Side-chain substitutions in a minibinder against an actinomycete tetratricopeptide repeat protein

The starting design is a helical minibinder of 70 residues that takes up no well-defined position on its target, a tetratricopeptide repeat protein from Actinomycetes. All structures and binding effects are predictions drawn from modelled interfaces, and none is measured.

The target sequence, which may be a single domain of the protein, is: MDSYDAFRKAEELLDSRYPRDAVRVVRRVLDEEPGNAAAWELLGRAHFAAAQLKPAEDAFRRLIELEPTSGWAHTALGLALDRQSRPDEAATMHRLATAMGESPRDTTRVDLVEHDHRD

The starting binder is: MTDVQQLLRHVRRAIQQGGIGTYRQAKRVETILLRLRHEARGDAQAVRDLSDFIVYAQRHKRRVAAREGR

This is the structural model for those sequences.
């Protein structure tokens, strides 16, 4: 399975509420394409959905390294920090996102379902 | 304040690696930095750090503009 197919499979797994499986699949994309910002975003979303908040934070920080003016990435990091009870750090990220034209309340597709269960 | 300084480090790296290579991208960077400085106006160190970096970013913007349209 090439990286494009793996990326789409990971998206499907996440949309179907299998975020841990999505993590495994998207990591294969990043093994071959470590500069793939879309894959770092997807990894962060999958970790967040699995309630793996530190790995989600790490993935969103990698995304920011690749796209330092992405308001979405700063919002996503802020949400991960909020979930870790780090409100001052989260507020800083949300303020940066606002400066980039992103509303903290309107933009996130970060899945907040903890411990997904499809059956 | 590590978050602003960390952002500036990432933006500098992106500029150095050619990741902010169009006038539109360089102008967006400048706009974001000016807005951040305005919002940080109660923090003298943040204002100084942002003001210094804005000079660097504006120089880069002028360089990109010259390459595109002079």
């Amino acid at each position: 399975m090439d990286s494009y197919d793996a990326f789409r499979k990971a998206e499907e797994l996440l949309d179907s509420r299998y975020p841990r499986d999505a993590v495994r699949v998207v990591r294969r994309v990043l093994d071959e394409e470590p500069g793939n910002a879309a894959a770092w975003e997807l990894l962060g979303r999958a970790h967040f959905a699995a309630a793996q908040l530190k790995p989600a934070e790490d993935a969103f920080r990698r995304l920011i390294e690749l796209e330092p003016t992405s308001g979405w990435a700063h919002t996503a990091l802020g949400l991960a920090l909020d979930r870790q009870s780090r409100p001052d750090e989260a507020a800083t990220m949300h303020r940066l996102a606002t400066a980039m034209g992103e509303s903290p309340r309107d933009t996130t597709r970060v899945d907040l379902v903890e411990h997904d269960h499809r059956d | 304040m590590t978050d602003v300084q960390q952002l500036l480090r990432h933006v500098r790296r992106a500029i150095q690696q050619g990741g902010i290579g169009t006038y539109r991208q360089a102008k967006r960077v400048e706009t974001i930095l000016l807005r951040l400085r305005h919002e940080a106006r109660g923090d003298a160190q943040a204002v100084r750090d942002l003001s210094d970096f804005i000079v660097y970013a504006q120089r880069h913007k002028r360089r990109v503009a010259a390459r595109e349209g002079r």

Each variant is built from, and compared with, the best design so far, here called the template. Mutations always refer to the binder.

The mutation p.Glu39Leu, in helix 2, is neutral in the calculation. The original glutamate has no reliable contacts to compare, whereas the leucine rests against target Ala99. An aliphatic side chain should suit the methyl group of alanine better than a carboxylate does, but this contact alone brings no clear gain, and the starting design remains the template.

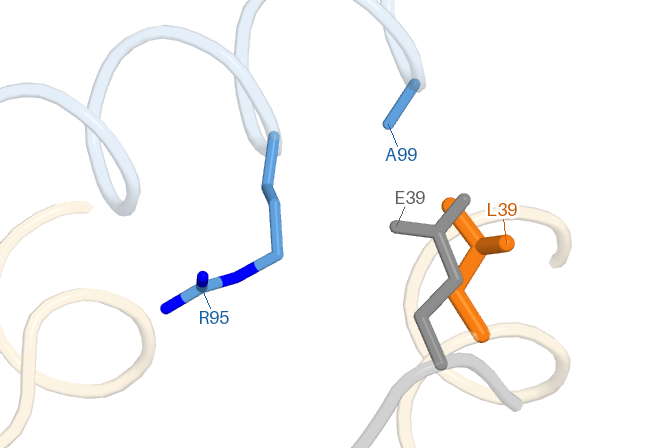
The p.Glu39Leu site, with the old side chain in gray, the new one in orange, and target Arg95 and Ala99 in blue. Throughout, dashed lines are the polar contacts of just the one model drawn; a bond that most other predictions lack is treated as absent in the text.

One helical turn earlier, p.Leu36Ala is disfavored. Neither the template nor the variant can be placed on the target with confidence, so contacts do not explain the cost of shortening this side chain, and the leucine stays.

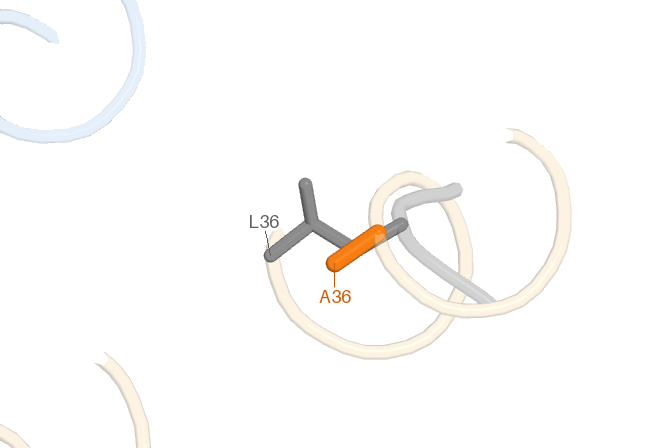
The p.Leu36Ala site, with the old binder superimposed on the new pose and no target residue near enough to draw.

The double variant p.Gly19Lys with p.Glu39Leu is favored by the calculation and becomes the template. The binder now has a defined position, in which Leu39 lies against target Ala99 and Lys19, in a loop, grazes target Leu66. Because the leucine alone is neutral, the lysine appears to contribute, although it is not tested separately and may need its partner. Its faint contact explains little; replacing a flexible glycine might instead restrict the loop.

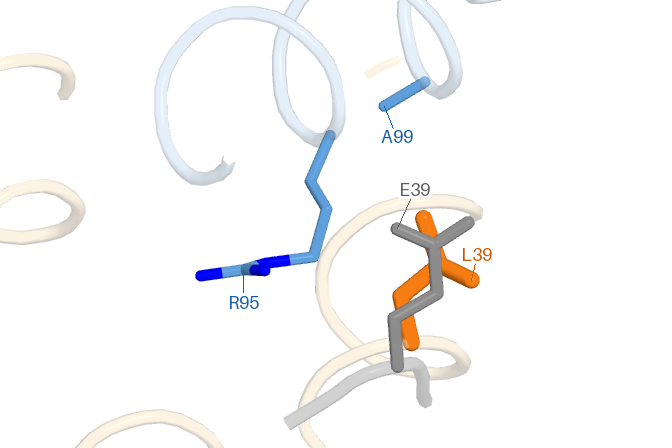
The p.Glu39Leu mutation of the double variant, beside target Arg95 and Ala99.

The nearby loop mutation p.Gly21Ala makes no appreciable difference. Neither glycine nor alanine keeps a persistent contact with the target, which is consistent with an added methyl group lying outside the interface. The mutation is not carried forward.

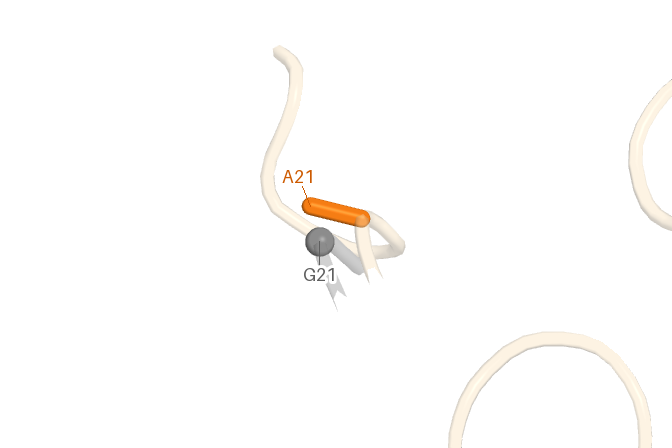
The p.Gly21Ala site, with no target residue within drawing distance.

In helix 1, p.Val11Ala is disfavored. Val11 of the template sits against Pro68 in a target loop, and with alanine the placement of the binder becomes uncertain. The branched valine probably supplies a nonpolar surface for the proline ring that alanine is too short to offer.

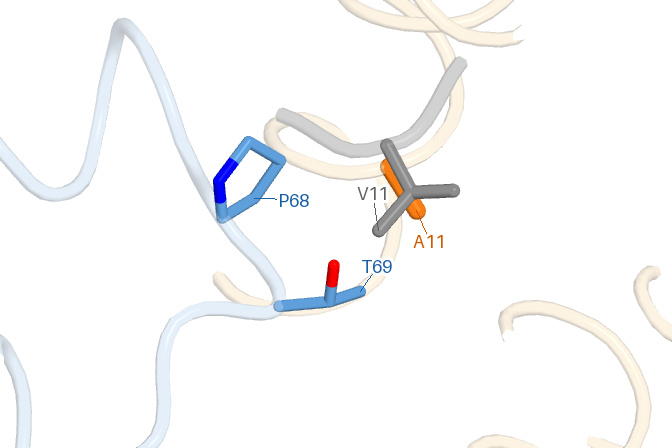
The p.Val11Ala variant overlaid on the template pose, near target Pro68 and Thr69.

Taken together, p.Arg28Thr and p.Val29Asn in helix 2 are disfavored by the calculation. In the template, Arg28 hydrogen-bonds to the backbone of target Thr69 and Met100, while Val29 only brushes Thr69. The variant has no dependable binding mode. Threonine lacks the reach and the multiple donors with which arginine bridges separate segments of the target, making that loss a plausible cause. Asparagine is also a poor helix former, however, and the two effects cannot be separated.

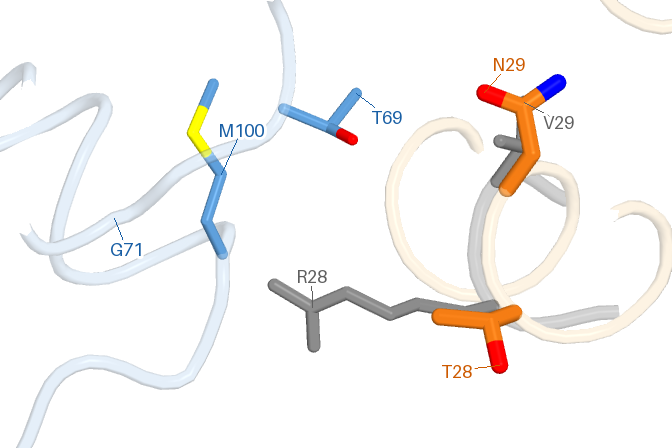
The p.Arg28Thr and p.Val29Asn mutations, with target Thr69, Gly71 and Met100.

Further along helix 2, p.Arg35Met is strongly disfavored. Arg35 lies against target Ala99, and its replacement leaves the complex poorly defined. Methionine keeps a long, flexible chain that could in principle cover an alanine, so the result suggests that the charge or hydrogen-bonding capacity of arginine matters beyond the visible packing.

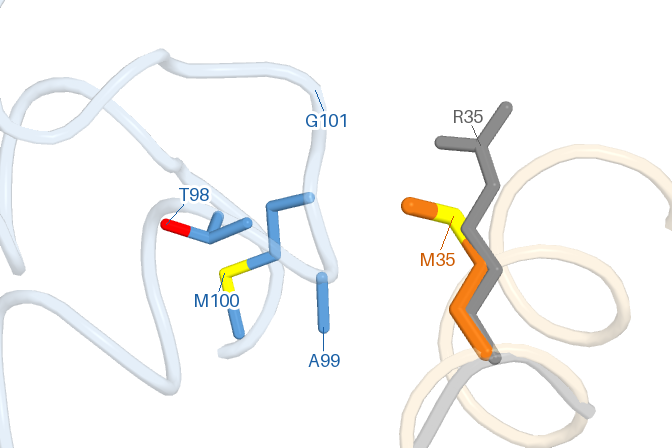
The p.Arg35Met variant placed on the template pose, with target Thr98, Ala99, Met100 and Gly101.

With p.Ala14Trp in helix 1, the variant is disfavored. The alanine makes only glancing contact with target Pro68, and the tryptophan, far from extending that contact, leaves the binder without a settled orientation. There may be too little room for an indole ring beside this target loop.

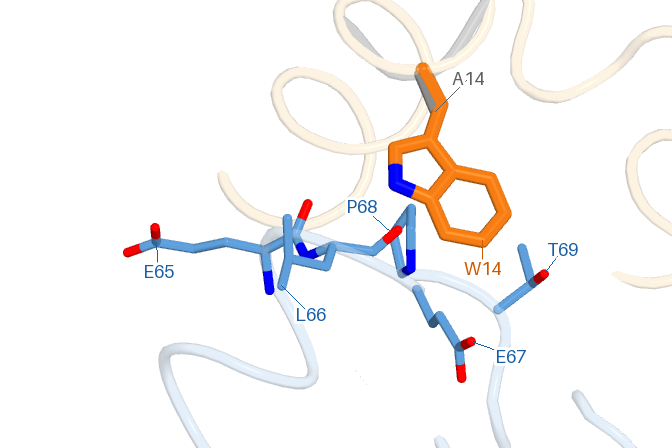
The p.Ala14Trp variant superimposed on the template pose, alongside target residues Glu65 to Thr69.

The mutation p.Arg35Gly is heavily disfavored by the calculation. It removes the side chain that meets target Ala99, and no reliable pose remains. Glycine may also loosen helix 2, but helix-compatible methionine fares badly too, so the loss of arginine itself is the simpler inference.

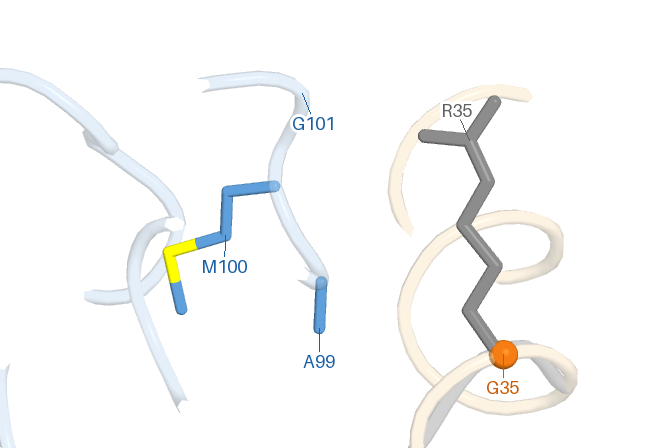
The p.Arg35Gly variant overlaid on the template pose, near target Ala99, Met100 and Gly101.

In helix 1, p.Leu7Phe is strongly favored and is adopted into the template. Leu7 contacts target Pro68 and Met100, whereas Phe7 keeps Met100 and exchanges the proline for Leu96. Binder Ile32 also gains a contact with target Ala99. Leu96 and Met100 lie a turn apart on a target helix and present a hydrophobic surface, which the broad aromatic ring probably covers more fully. The new contact from helix 2 suggests that the binder as a whole settles differently as well.

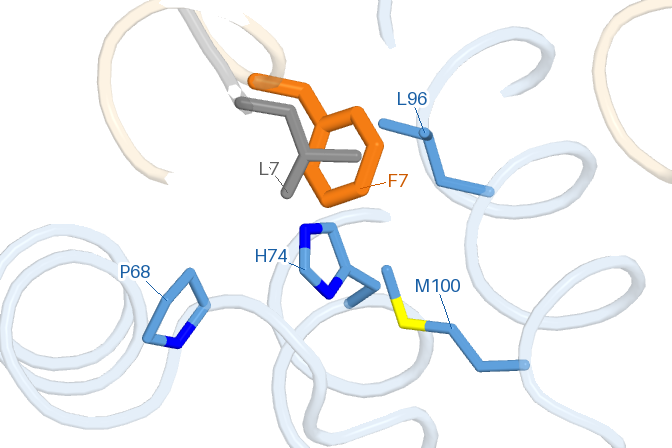
The p.Leu7Phe site among target Pro68, His74, Leu96 and Met100.

On this template, p.Leu36Met is disfavored. Leu36 touches target Arg95, Leu96 and Ala99, of which methionine retains only Leu96. Binder Arg35 gains a hydrogen bond to the backbone of target Ala99, without rescuing the variant. The long, flexible methionine may fit awkwardly between the helices, and the lost contacts need not themselves be the cause.

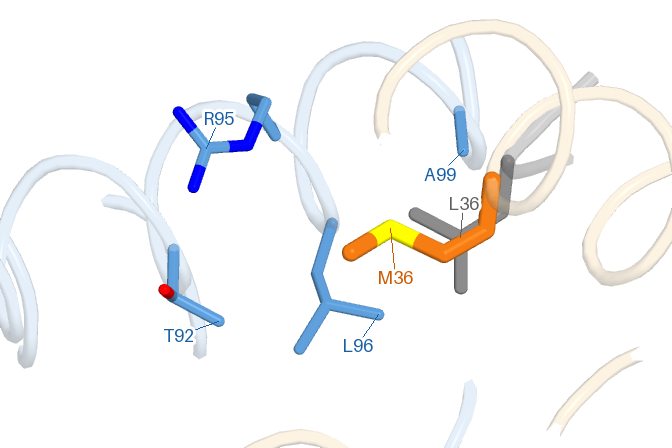
The p.Leu36Met site, facing target Thr92, Arg95, Leu96 and Ala99.

The variant carrying p.Arg35Ile is disfavored by a wide margin. The contact between arginine and target Ala99 gives way to an uncertain arrangement of the two chains, even with Phe7 present. Isoleucine is shorter, branched and uncharged, and its result adds to the evidence that hydrophobicity cannot stand in for arginine here.

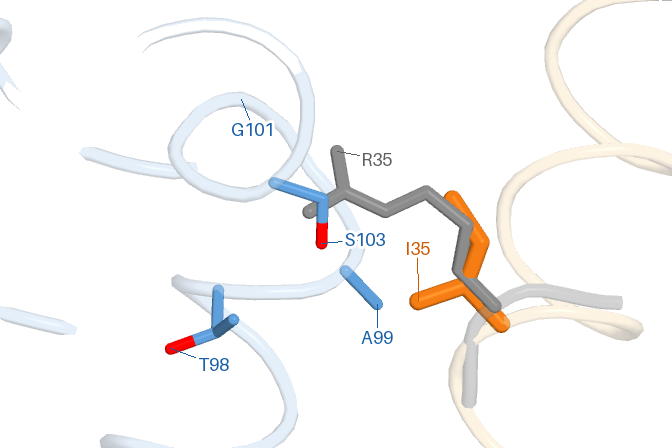
The p.Arg35Ile site, with target Thr98, Ala99, Gly101 and Ser103.

At the same position, p.Arg35Tyr is strongly disfavored by the calculation. This time the complex stays defined: tyrosine keeps the contact with target Ala99 and adds Thr98, while binder Ala14 closes onto target Pro68. These added contacts do not account for the outcome. One possibility, consistent with every replacement tried, is that the positive charge of arginine suits the backbone carbonyls exposed where the target helix ends.

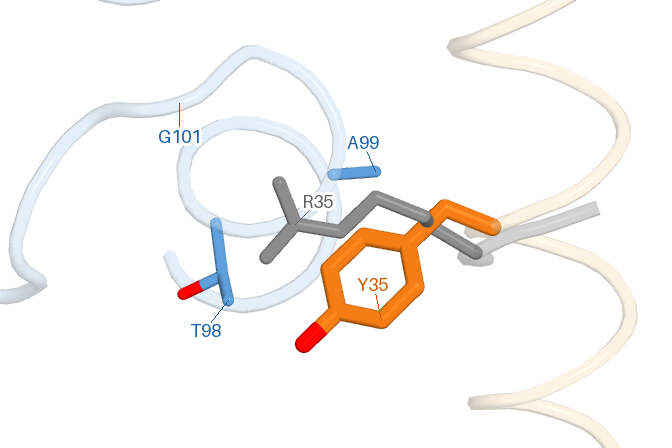
The p.Arg35Tyr site, beside target Thr98, Ala99 and Gly101.

A turn further on, p.Leu39Val is disfavored. Leu39 spans target Arg95, Thr98 and Ala99, but valine reaches only Arg95. The hydrogen bond from binder Arg35 to the backbone of target Ala99 appears again, with no net benefit. The extra length of leucine seems to be needed to lie along the target helix, and valine is also less suited to a helical backbone.

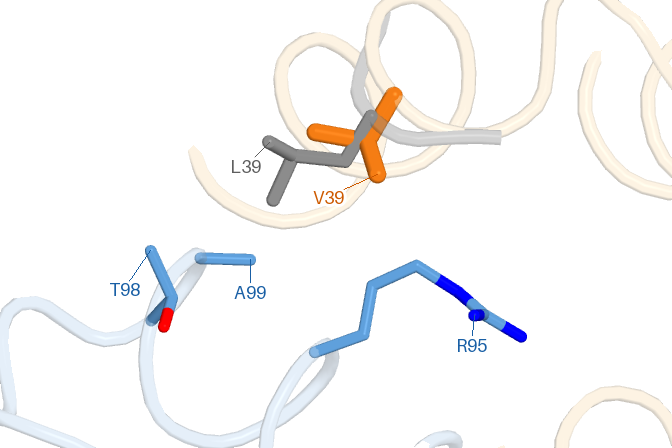
The p.Leu39Val site, opposite target Arg95, Thr98 and Ala99.

Introduced into the present template, p.Leu36Ala is strongly favored by the calculation and is carried forward. Where leucine presses against target Arg95, Leu96 and Ala99, alanine only skims Leu96 and Ala99. A small, helix-forming residue may allow its neighbors to seat better, which would also fit the poor result with methionine. The same mutation is disfavored in the starting design, which lacks Phe7, Lys19 and Leu39. Removing bulk therefore seems to help only once other side chains hold the binder in place.

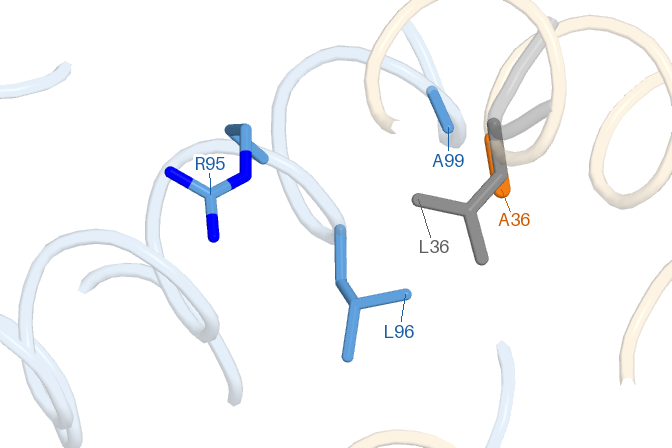
The p.Leu36Ala site, with target Arg95, Leu96 and Ala99.

The isomeric exchange p.Ile32Leu, in helix 2, is disfavored. Ile32 nestles among target Thr69, Ala99 and Met100, whereas leucine keeps only Thr69. Elsewhere, binder Phe7 gains target His74 and binder Asp3 loses target Thr92. Since the volume of the side chain is essentially unchanged, the position of its branch probably governs the fit, with effects that extend to helix 1.

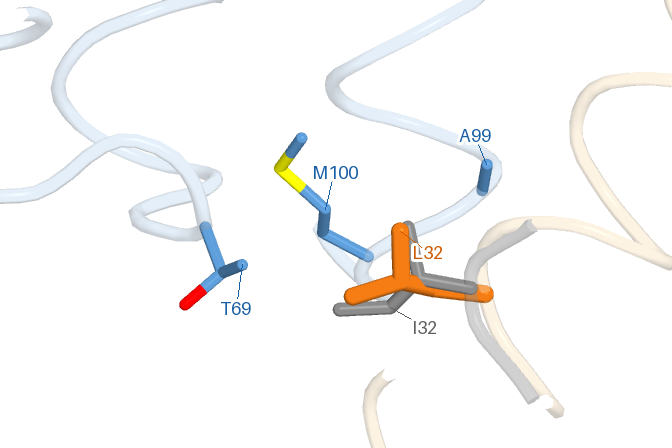
The p.Ile32Leu site among target Thr69, Ala99 and Met100.

The substitution p.Ile32Trp is sharply disfavored. The packing of isoleucine against target Thr69, Ala99 and Met100 is replaced by a complex with no trustworthy geometry. Tryptophan is probably too large for a site that discriminates even between isoleucine and leucine.

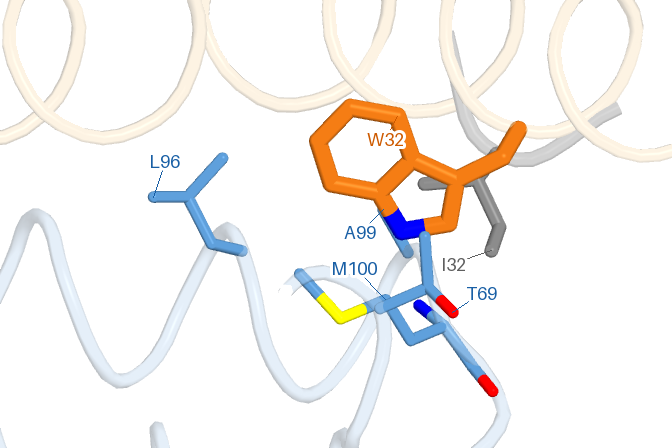
The p.Ile32Trp site, with target Thr69, Leu96, Ala99 and Met100.

The best design overall combines p.Leu7Phe, p.Gly19Lys, p.Leu36Ala and p.Glu39Leu. The calculation strongly favors it over the starting design and predicts its interface with confidence.

Its sequence is: MTDVQQFLRHVRRAIQQGKIGTYRQAKRVETILLRARHLARGDAQAVRDLSDFIVYAQRHKRRVAAREGR

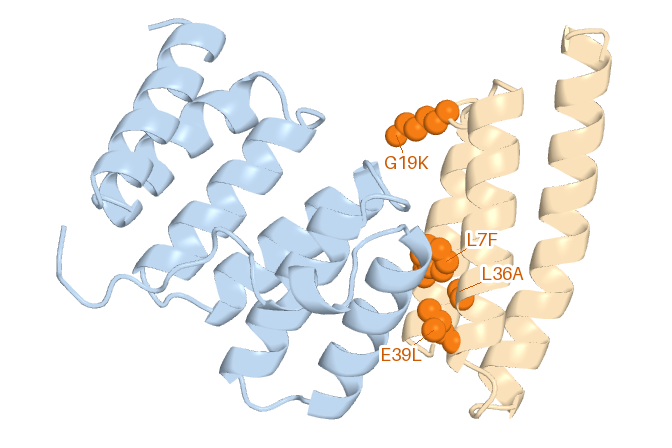
The whole final complex, with the target in pale blue, the binder in pale orange and the side chains that differ from the start as orange spheres.

Against this target, the predictions favor a binder that covers the nonpolar surface of Leu96, Ala99 and Met100 and reaches the adjacent loop at Pro68 and Thr69. On binder helix 1, they prefer aromatic phenylalanine to leucine at position 7, and valine to alanine at position 11. Binder His10 rests against target Glu65 and Pro68, and binder Asp3 against target Thr92 and Met93, close to the like charge of target Glu89; neither position is varied, so their preferences remain open. In the binder loop, Lys19 is favored in the company of Leu39.

On binder helix 2, the predictions favor a long hydrogen-bond donor, arginine, at position 28, although the evidence comes from a double variant. They also favor β-branched isoleucine at 32, arginine at 35, the aliphatic reach of leucine at 39 and, once the surrounding interface is established, a small alanine at 36. They argue against tryptophan at 14 or 32 and against every uncharged replacement tried for Arg35, even one that touches more of the target.